# Reading a minibinder interface, edit by edit

The surface this binder covers on a gammaproteobacterial stress-induced morphogen combines a helical face, a neighbouring strand and nearby loops. It presents valine, tyrosine and methionine side chains among polar glutamines and histidines.

Target sequence: MTKQQRLIDSLTAAFSPSHLQVANESHMHNVPPGSESHFKVQMVSEKFSGKRPVQQHQMVYAALGSLMQEIHALALHTWAPEQWAGEQAAASPQCLGGSK

Starting minibinder, 71 residues: DERRERIKRKWYAIYDELKRTSKDEDLAEFFKTMIDTYGPSDFEAIKANFEELFKDEEARRILREMEEALR

The predicted pose of the binder on its target:
């Protein structure tokens, strides 16, 4: 099982996120091809409601446990659902409309 | 081994000073979490996580002090 899939599985189990994106960004660094050393996580979860960003990140680190030590870098972007709605309205133009 | 422990002791000393002097409780709390989670070989992970959450000069100074301790 890849580290990416282990991240997805652990975060899904712990946070039941309404949005989760896990990207392997290792290729953006000087590492061998196929490496799983650098990840970016974007996650929206109700469990983050009422928490400061540092608290949200600490919840993620606790949930991942020893998996954190198996990766070299983890860039976290976490939101409560109410924060996520505000972020999309403020940060993104209306270019996310779905094509179906 | 001994290098890892020496660096970690320096990092915890930075934390002790930060805890006493910083007005940003989140910065101190986050720094503690990073040095508890990662070792010296993972400094780039610590840096990436810091830069995501903290954009100010205090955070950049802390990262510089941590990097200097790697020597």

The binder meets it with helices 2 and 3 and their adjoining loops. All structures and effects here are computed predictions, plausible but untested by experiment. Each mutant is built from and compared with the reference, the best design so far.

## 1. F30R/M34Y

On binder helix 2, F30 rests against target V54 and Y61, and M34 against Y61. If you try F30R/M34Y, what outcome for binding do you anticipate?

Prediction: A decline. The mutant has no reliable placement on the target. Burying a charge in a hydrophobic patch may be costly, though either edit could be responsible.

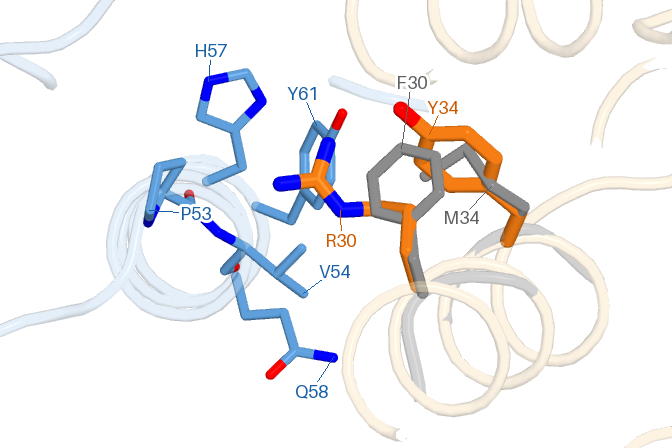
F30R/M34Y laid onto the reference pose near target V54 and Y61, with old side chains gray, new ones orange and target residues blue. Each close-up shows one of several predicted models, with close polar atoms joined by dashes; the description keeps to bonds found in a majority of the models.

## 2. N49D

N49, on binder helix 3, hydrogen-bonds to the backbone of target L74. Should you prioritize N49D when choosing binders to make?

Prediction: Yes; expected binding rises. D49 instead bonds to target H57 and Y61, whose side chains plausibly make good donors for a carboxylate. Binder T37 and Y38 also settle against Y61. N49D enters the reference.

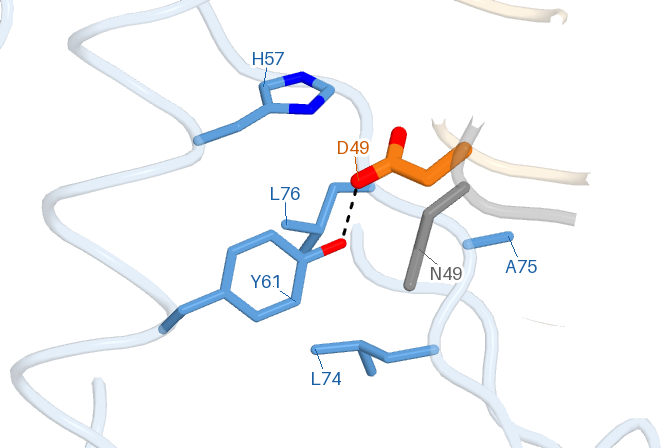
N49D with target H57, Y61 and L74.

## 3. M34F/A45M

Binder M34 contacts target Y61, while A45, on helix 3, meets target A73. How does M34F/A45M affect the modelled thermodynamic favourability of binding?

Prediction: It goes down. M45 adds contacts with target M68 and H72, but F34 finds no steady partner, and binder T33 and T37 lose packing. The extra bulk may unseat helix 2.

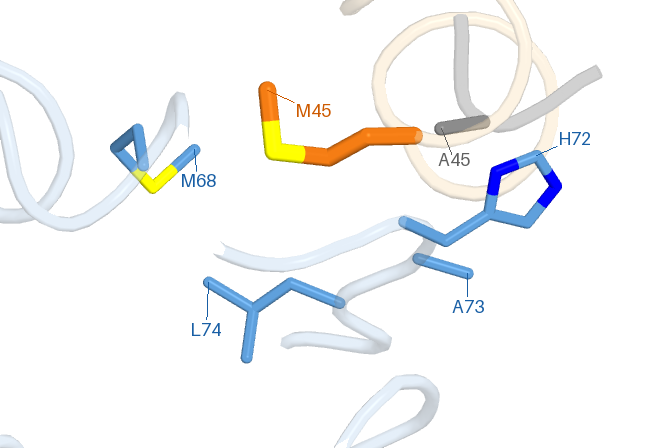
A45M with target M68, H72 and A73.

## 4. T37V/D42S

T37, on binder helix 2, lies against target Y61 and M68; D42, in the following loop, hydrogen-bonds to target H72. Will T37V/D42S let the binder engage more strongly?

Prediction: Yes, more strongly, and both edits carry forward. V37 keeps target M68 and bonds through its backbone to Q69, while S42 sits against H72 and bonds to its backbone. Either edit may improve the local fit.

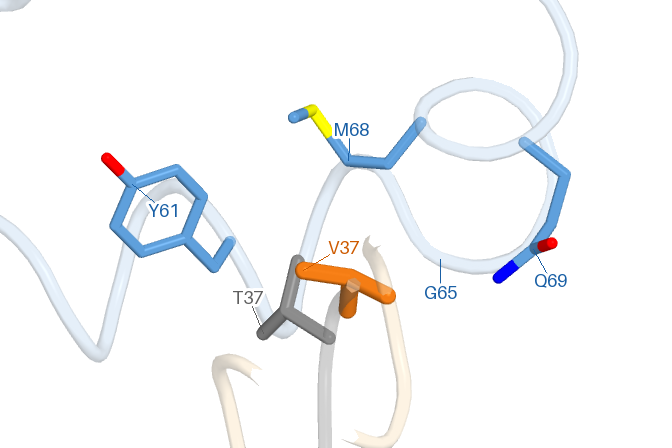
T37V with target Y61, M68 and Q69.

## 5. Y38V/S41T

In the binder loop, Y38 touches target M68 and A73 and bonds to the L74 backbone, while the S41 backbone bonds to target H72. What do you anticipate from Y38V/S41T?

Prediction: A decline. V38 touches only target Y61, T41 grazes Q69, and binder S42 loses H72. Valine lacks tyrosine's reach and hydroxyl, which may help explain the loosened loop.

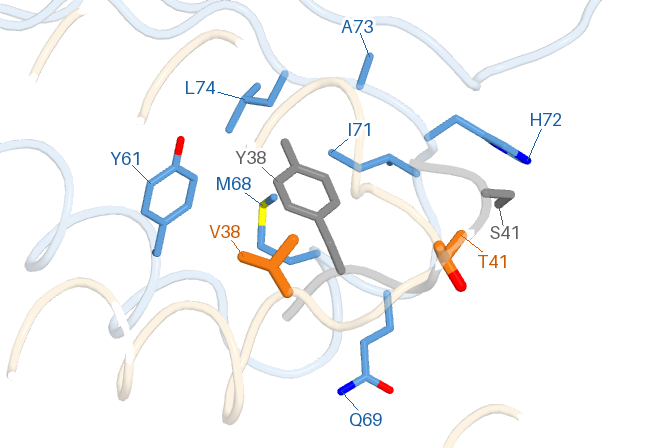
Y38V/S41T with target Y61, M68, Q69, H72 and L74.

## 6. D16E/K47R/A48E

Binder D16, on helix 1, and K47 and A48, on helix 3, make no lasting target contact. Does D16E/K47R/A48E deserve priority?

Prediction: Yes; computed binding rises, and all three edits join the reference. The new residues also lack steady partners, and some contacts with target Q69 and H72 disappear. The contacts do not explain this gain.

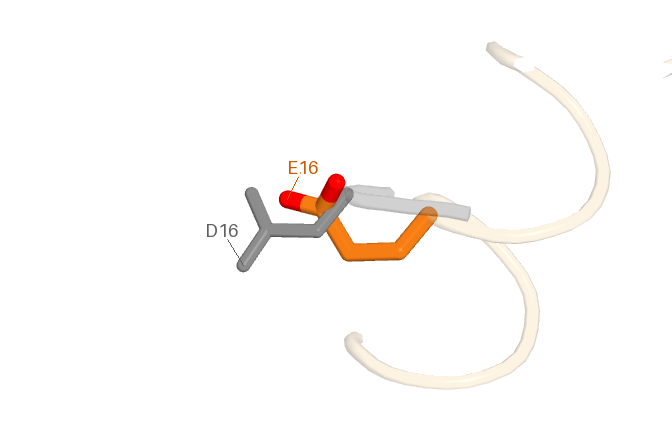
D16E, with no target residue close enough to draw.

## 7. S42A

Binder S42 hydrogen-bonds to both the backbone and side chain of target H72. How does S42A affect the computed favourability of binding?

Prediction: It drops sharply. A42 still touches H72, but the bonds vanish. Alanine is serine without its hydroxyl, so that group appears to anchor the loop.

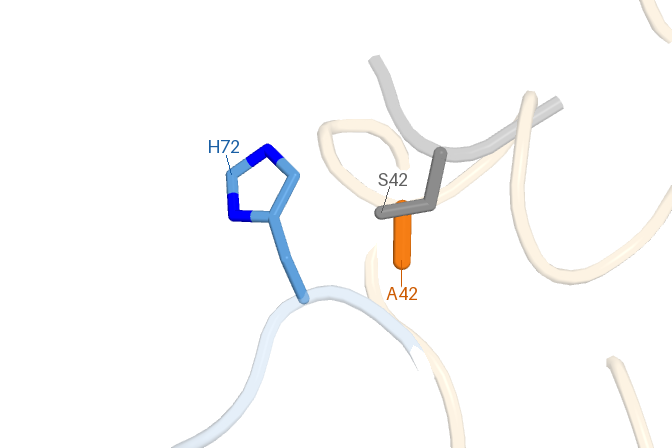
S42A with target H72.

## 8. F30A/P40G

Binder F30 leans on target V54, while loop residue P40 has no steady partner. Will F30A/P40G strengthen modelled binding?

Prediction: No, it is far weaker, with no dependable pose. Losing the aromatic ring may leave a gap, and glycine may loosen the loop.

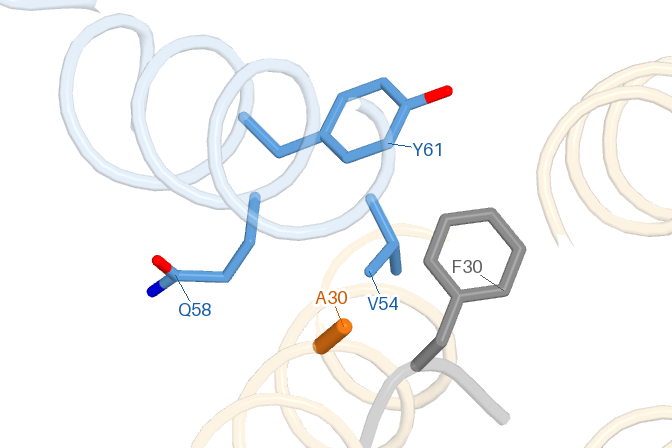
F30A with target V54, Q58 and Y61.

## 9. E29N/F30V

On helix 2, the binder's E29 backbone bonds to target Q58, beside the contact of F30 with target V54. What would you expect of E29N/F30V?

Prediction: A large decline. The binder's placement becomes uncertain. Valine is shorter than phenylalanine and both new residues suit helices poorly, so packing or helix stability could suffer.

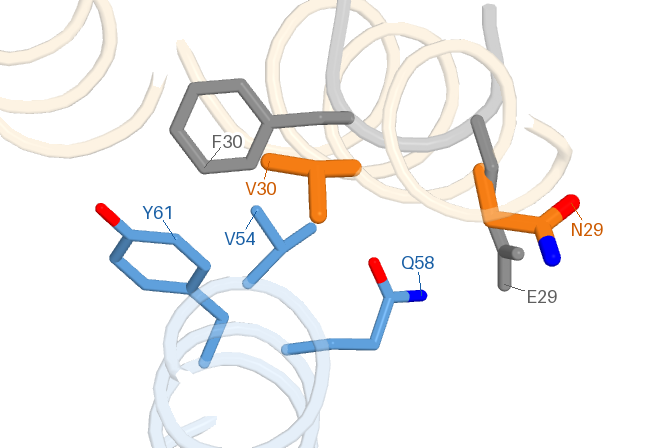
E29N/F30V with target V54, Q58 and Y61.

## 10. E29S/E52S

Binder E29 bonds to target Q58 only through its backbone; E52, on helix 3, skims target H57, L76 and H77. Should you prioritize E29S/E52S?

Prediction: Yes; expected binding rises greatly, making this the reference. S29 adds a side-chain bond to target Q58, S52 only brushes H57, and binder V37 gains packing on Y61. The short hydroxyl probably suits Q58, though this pair alone cannot apportion the credit.

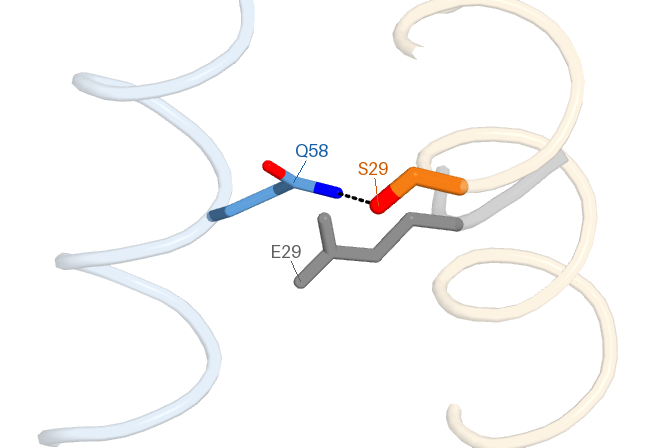
E29S with target Q58.

## 11. A28V/F30A/S52E

Binder A28, on helix 2, has no stable target contact, F30 covers target V54 and Y61, and S52 brushes H57. What does A28V/F30A/S52E do to the modelled favourability of binding?

Prediction: It falls steeply, and no trustworthy pose emerges. The missing ring is again a suspect, but the other edits may contribute.

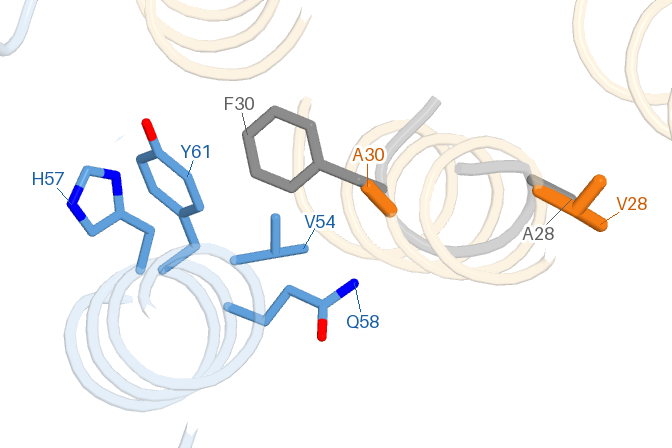
A28V/F30A with target V54, H57, Q58 and Y61.

## 12. V37S

Binder V37 touches target Y61 and M68, and its backbone bonds to Q69. Will V37S tighten modelled binding?

Prediction: No, it is about as strong, and the reference keeps V37. S37 retains target M68 and Q69, while binder Y38 trades A73 for Y61, perhaps compensating for the lost packing.

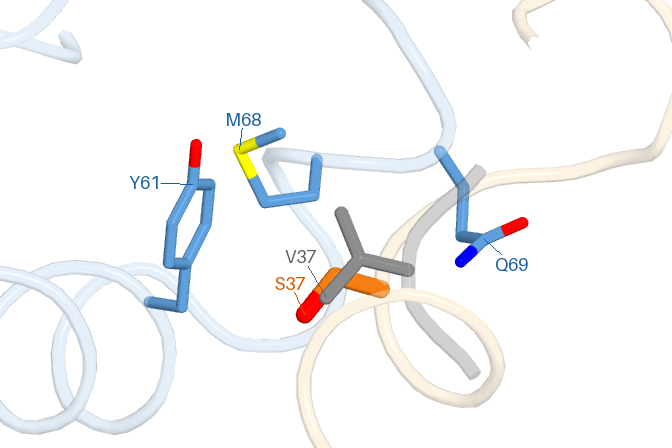
V37S with target Y61, M68 and Q69.

## 13. S29E/A45G/S52E

Binder S29 bonds to target Q58, A45 rests on A73, and S52 grazes H57. What outcome do you anticipate for S29E/A45G/S52E?

Prediction: A large decline. All three new residues make only glancing contact. Losing the Q58 bonds probably hurts, and glycine may weaken both packing and helix 3.

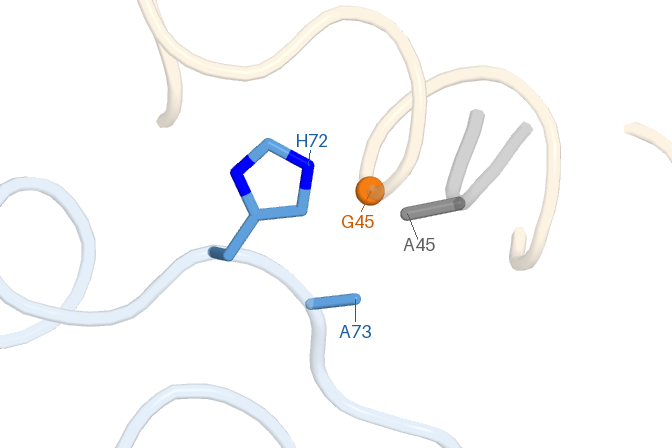
A45G with target H72 and A73.

## 14. F30A

The binder's F30 ring spans target V54 and Y61. Is F30A alone worth prioritizing?

Prediction: No; expected binding falls greatly. A30 scarcely reaches target V54 and Q58, and binder M34 loses Y61. This lone edit suggests that the ring both fills the hydrophobic patch and supports neighbouring packing.

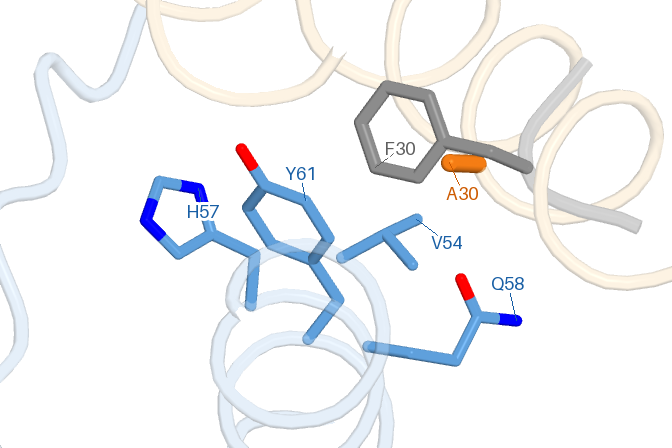
F30A with target V54, H57, Q58 and Y61.

## 15. F54M

Binder F54, in the loop after helix 3, presses on target V54. How does the computed favourability of binding respond to F54M?

Prediction: It goes far down. M54 still meets target V54, but binder D26 loses V54, S29 its backbone bond to Q58, and Y38 its contact with A73. A rigid ring may position the binder better than a flexible chain.

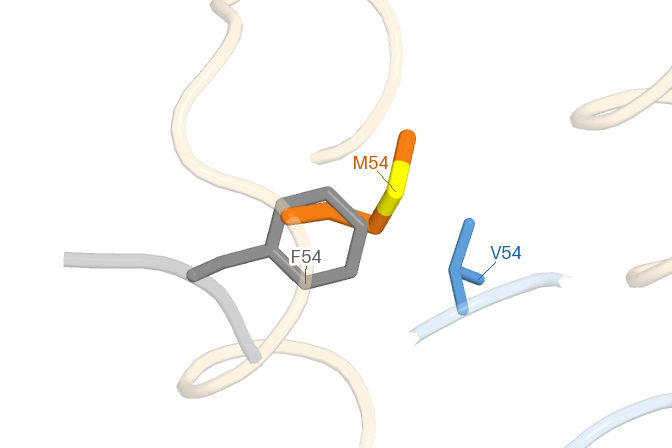
F54M with target V54.

## 16. M34V/S42Y

Binder M34 lies against target Y61, and S42 bonds to target H72. Will M34V/S42Y let the binder engage more strongly?

Prediction: No, far less strongly. V34 loses steady contact, and Y42 touches H72 without bonding. Valine seems too short, and tyrosine too long to put its hydroxyl where serine does.

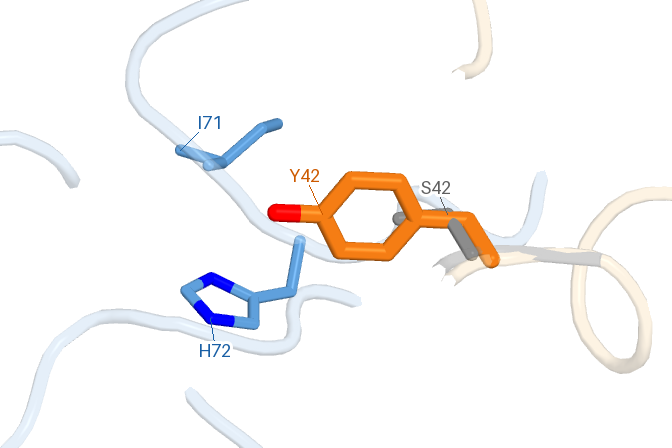
S42Y with target I71 and H72.

## 17. A45G/S52E

Binder A45 meets target A73, and S52 lightly touches H57. What do you anticipate from A45G/S52E with S29 left in place?

Prediction: A decline. G45 hardly reaches the target, which may outweigh new bonds from binder E52 to target H77 and from binder E44 to target H38 and H72. Mutant 13 differs only by S29E and fares worse, supporting serine at binder position 29.

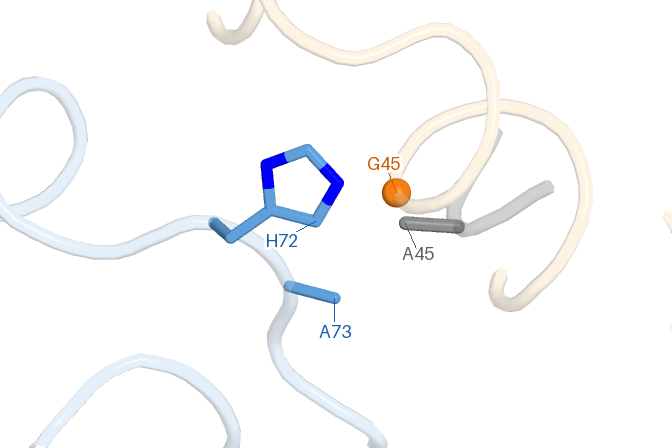
A45G with target H72 and A73.

## 18. F30W/Y38M

Binder F30 covers target V54 and Y61; Y38 contacts target M68, A73 and the L74 backbone. Should you prioritize F30W/Y38M?

Prediction: No; modelled binding falls sharply. W30 keeps the same partners, while M38 meets target Y61 and M68 without the L74 bond. The pose shifts: binder A45 gains backbone bonds, but T33, M34 and V37 all leave Y61. The larger ring or the missing hydroxyl could be the cause.

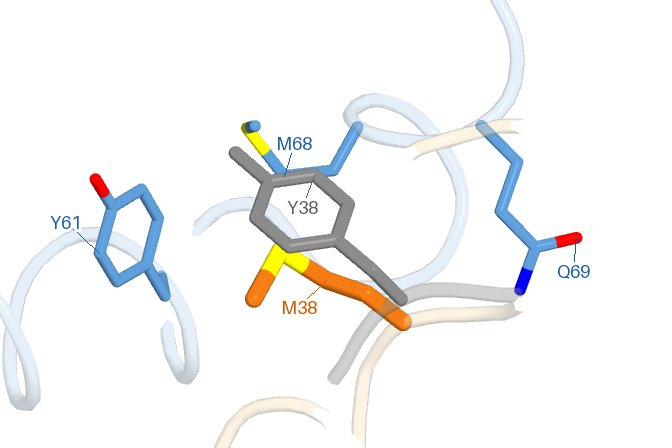
Y38M with target Y61, M68 and Q69, the old binder laid onto the new pose.

## 19. F30S/M34T/S41L

Binder F30 and M34 share target Y61, F30 also touches V54, and the S41 backbone bonds to target H72. How does F30S/M34T/S41L affect the expected favourability of binding?

Prediction: It drops greatly, leaving no reliable pose. Small polar residues at 30 and 34 probably cover the hydrophobic patch poorly; the part S41L plays is unknown.

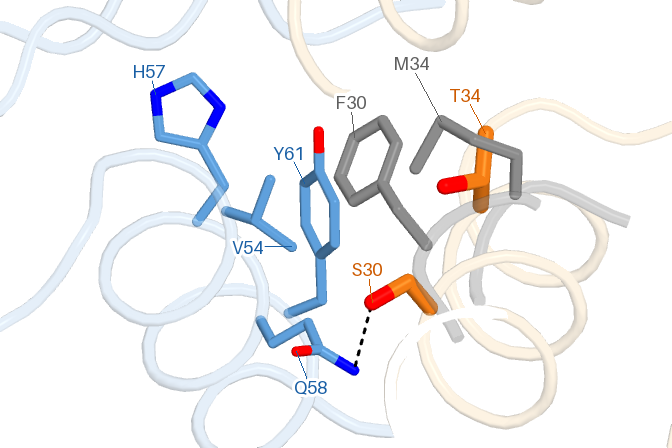
F30S/M34T with target V54, H57, Q58 and Y61.

## What this target wants

The best design is mutant 10, carrying D16E/E29S/T37V/D42S/K47R/A48E/N49D/E52S. It has a confidently modelled interface and is predicted to bind far better than the start.

Final sequence: DERRERIKRKWYAIYEELKRTSKDEDLASFFKTMIDVYGPSSFEAIREDFESLFKDEEARRILREMEEALR

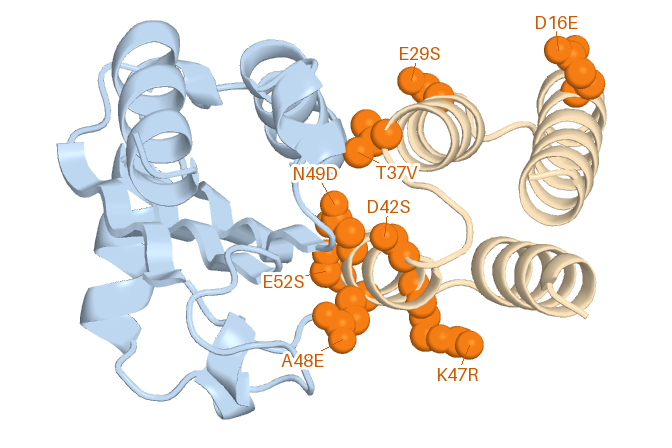
The final complex, with the target pale blue, the binder pale orange and side chains changed from the start as orange spheres.

The predictions favor hydrophobic cover for target V54 and Y61, supplied by binder F30, M34, L53 and F54. Single edits give the clearest support to the two phenylalanines. Nearby, binder Y38 and A45 cover target A73, and position 37 accepts valine or serine.

Around this core, they favor short polar side chains: binder D49 for target H57 and Y61, S42 for H72, and S29 for Q58. Binder D26 forms a salt bridge with target R52 and T33 bonds to Q58, though no mutant tests either.

They argue against shrinking binder F30, swapping F54 for methionine or removing the S42 hydroxyl. Replacing M34, Y38 or A45 also looks risky, although that evidence comes only from combined edits.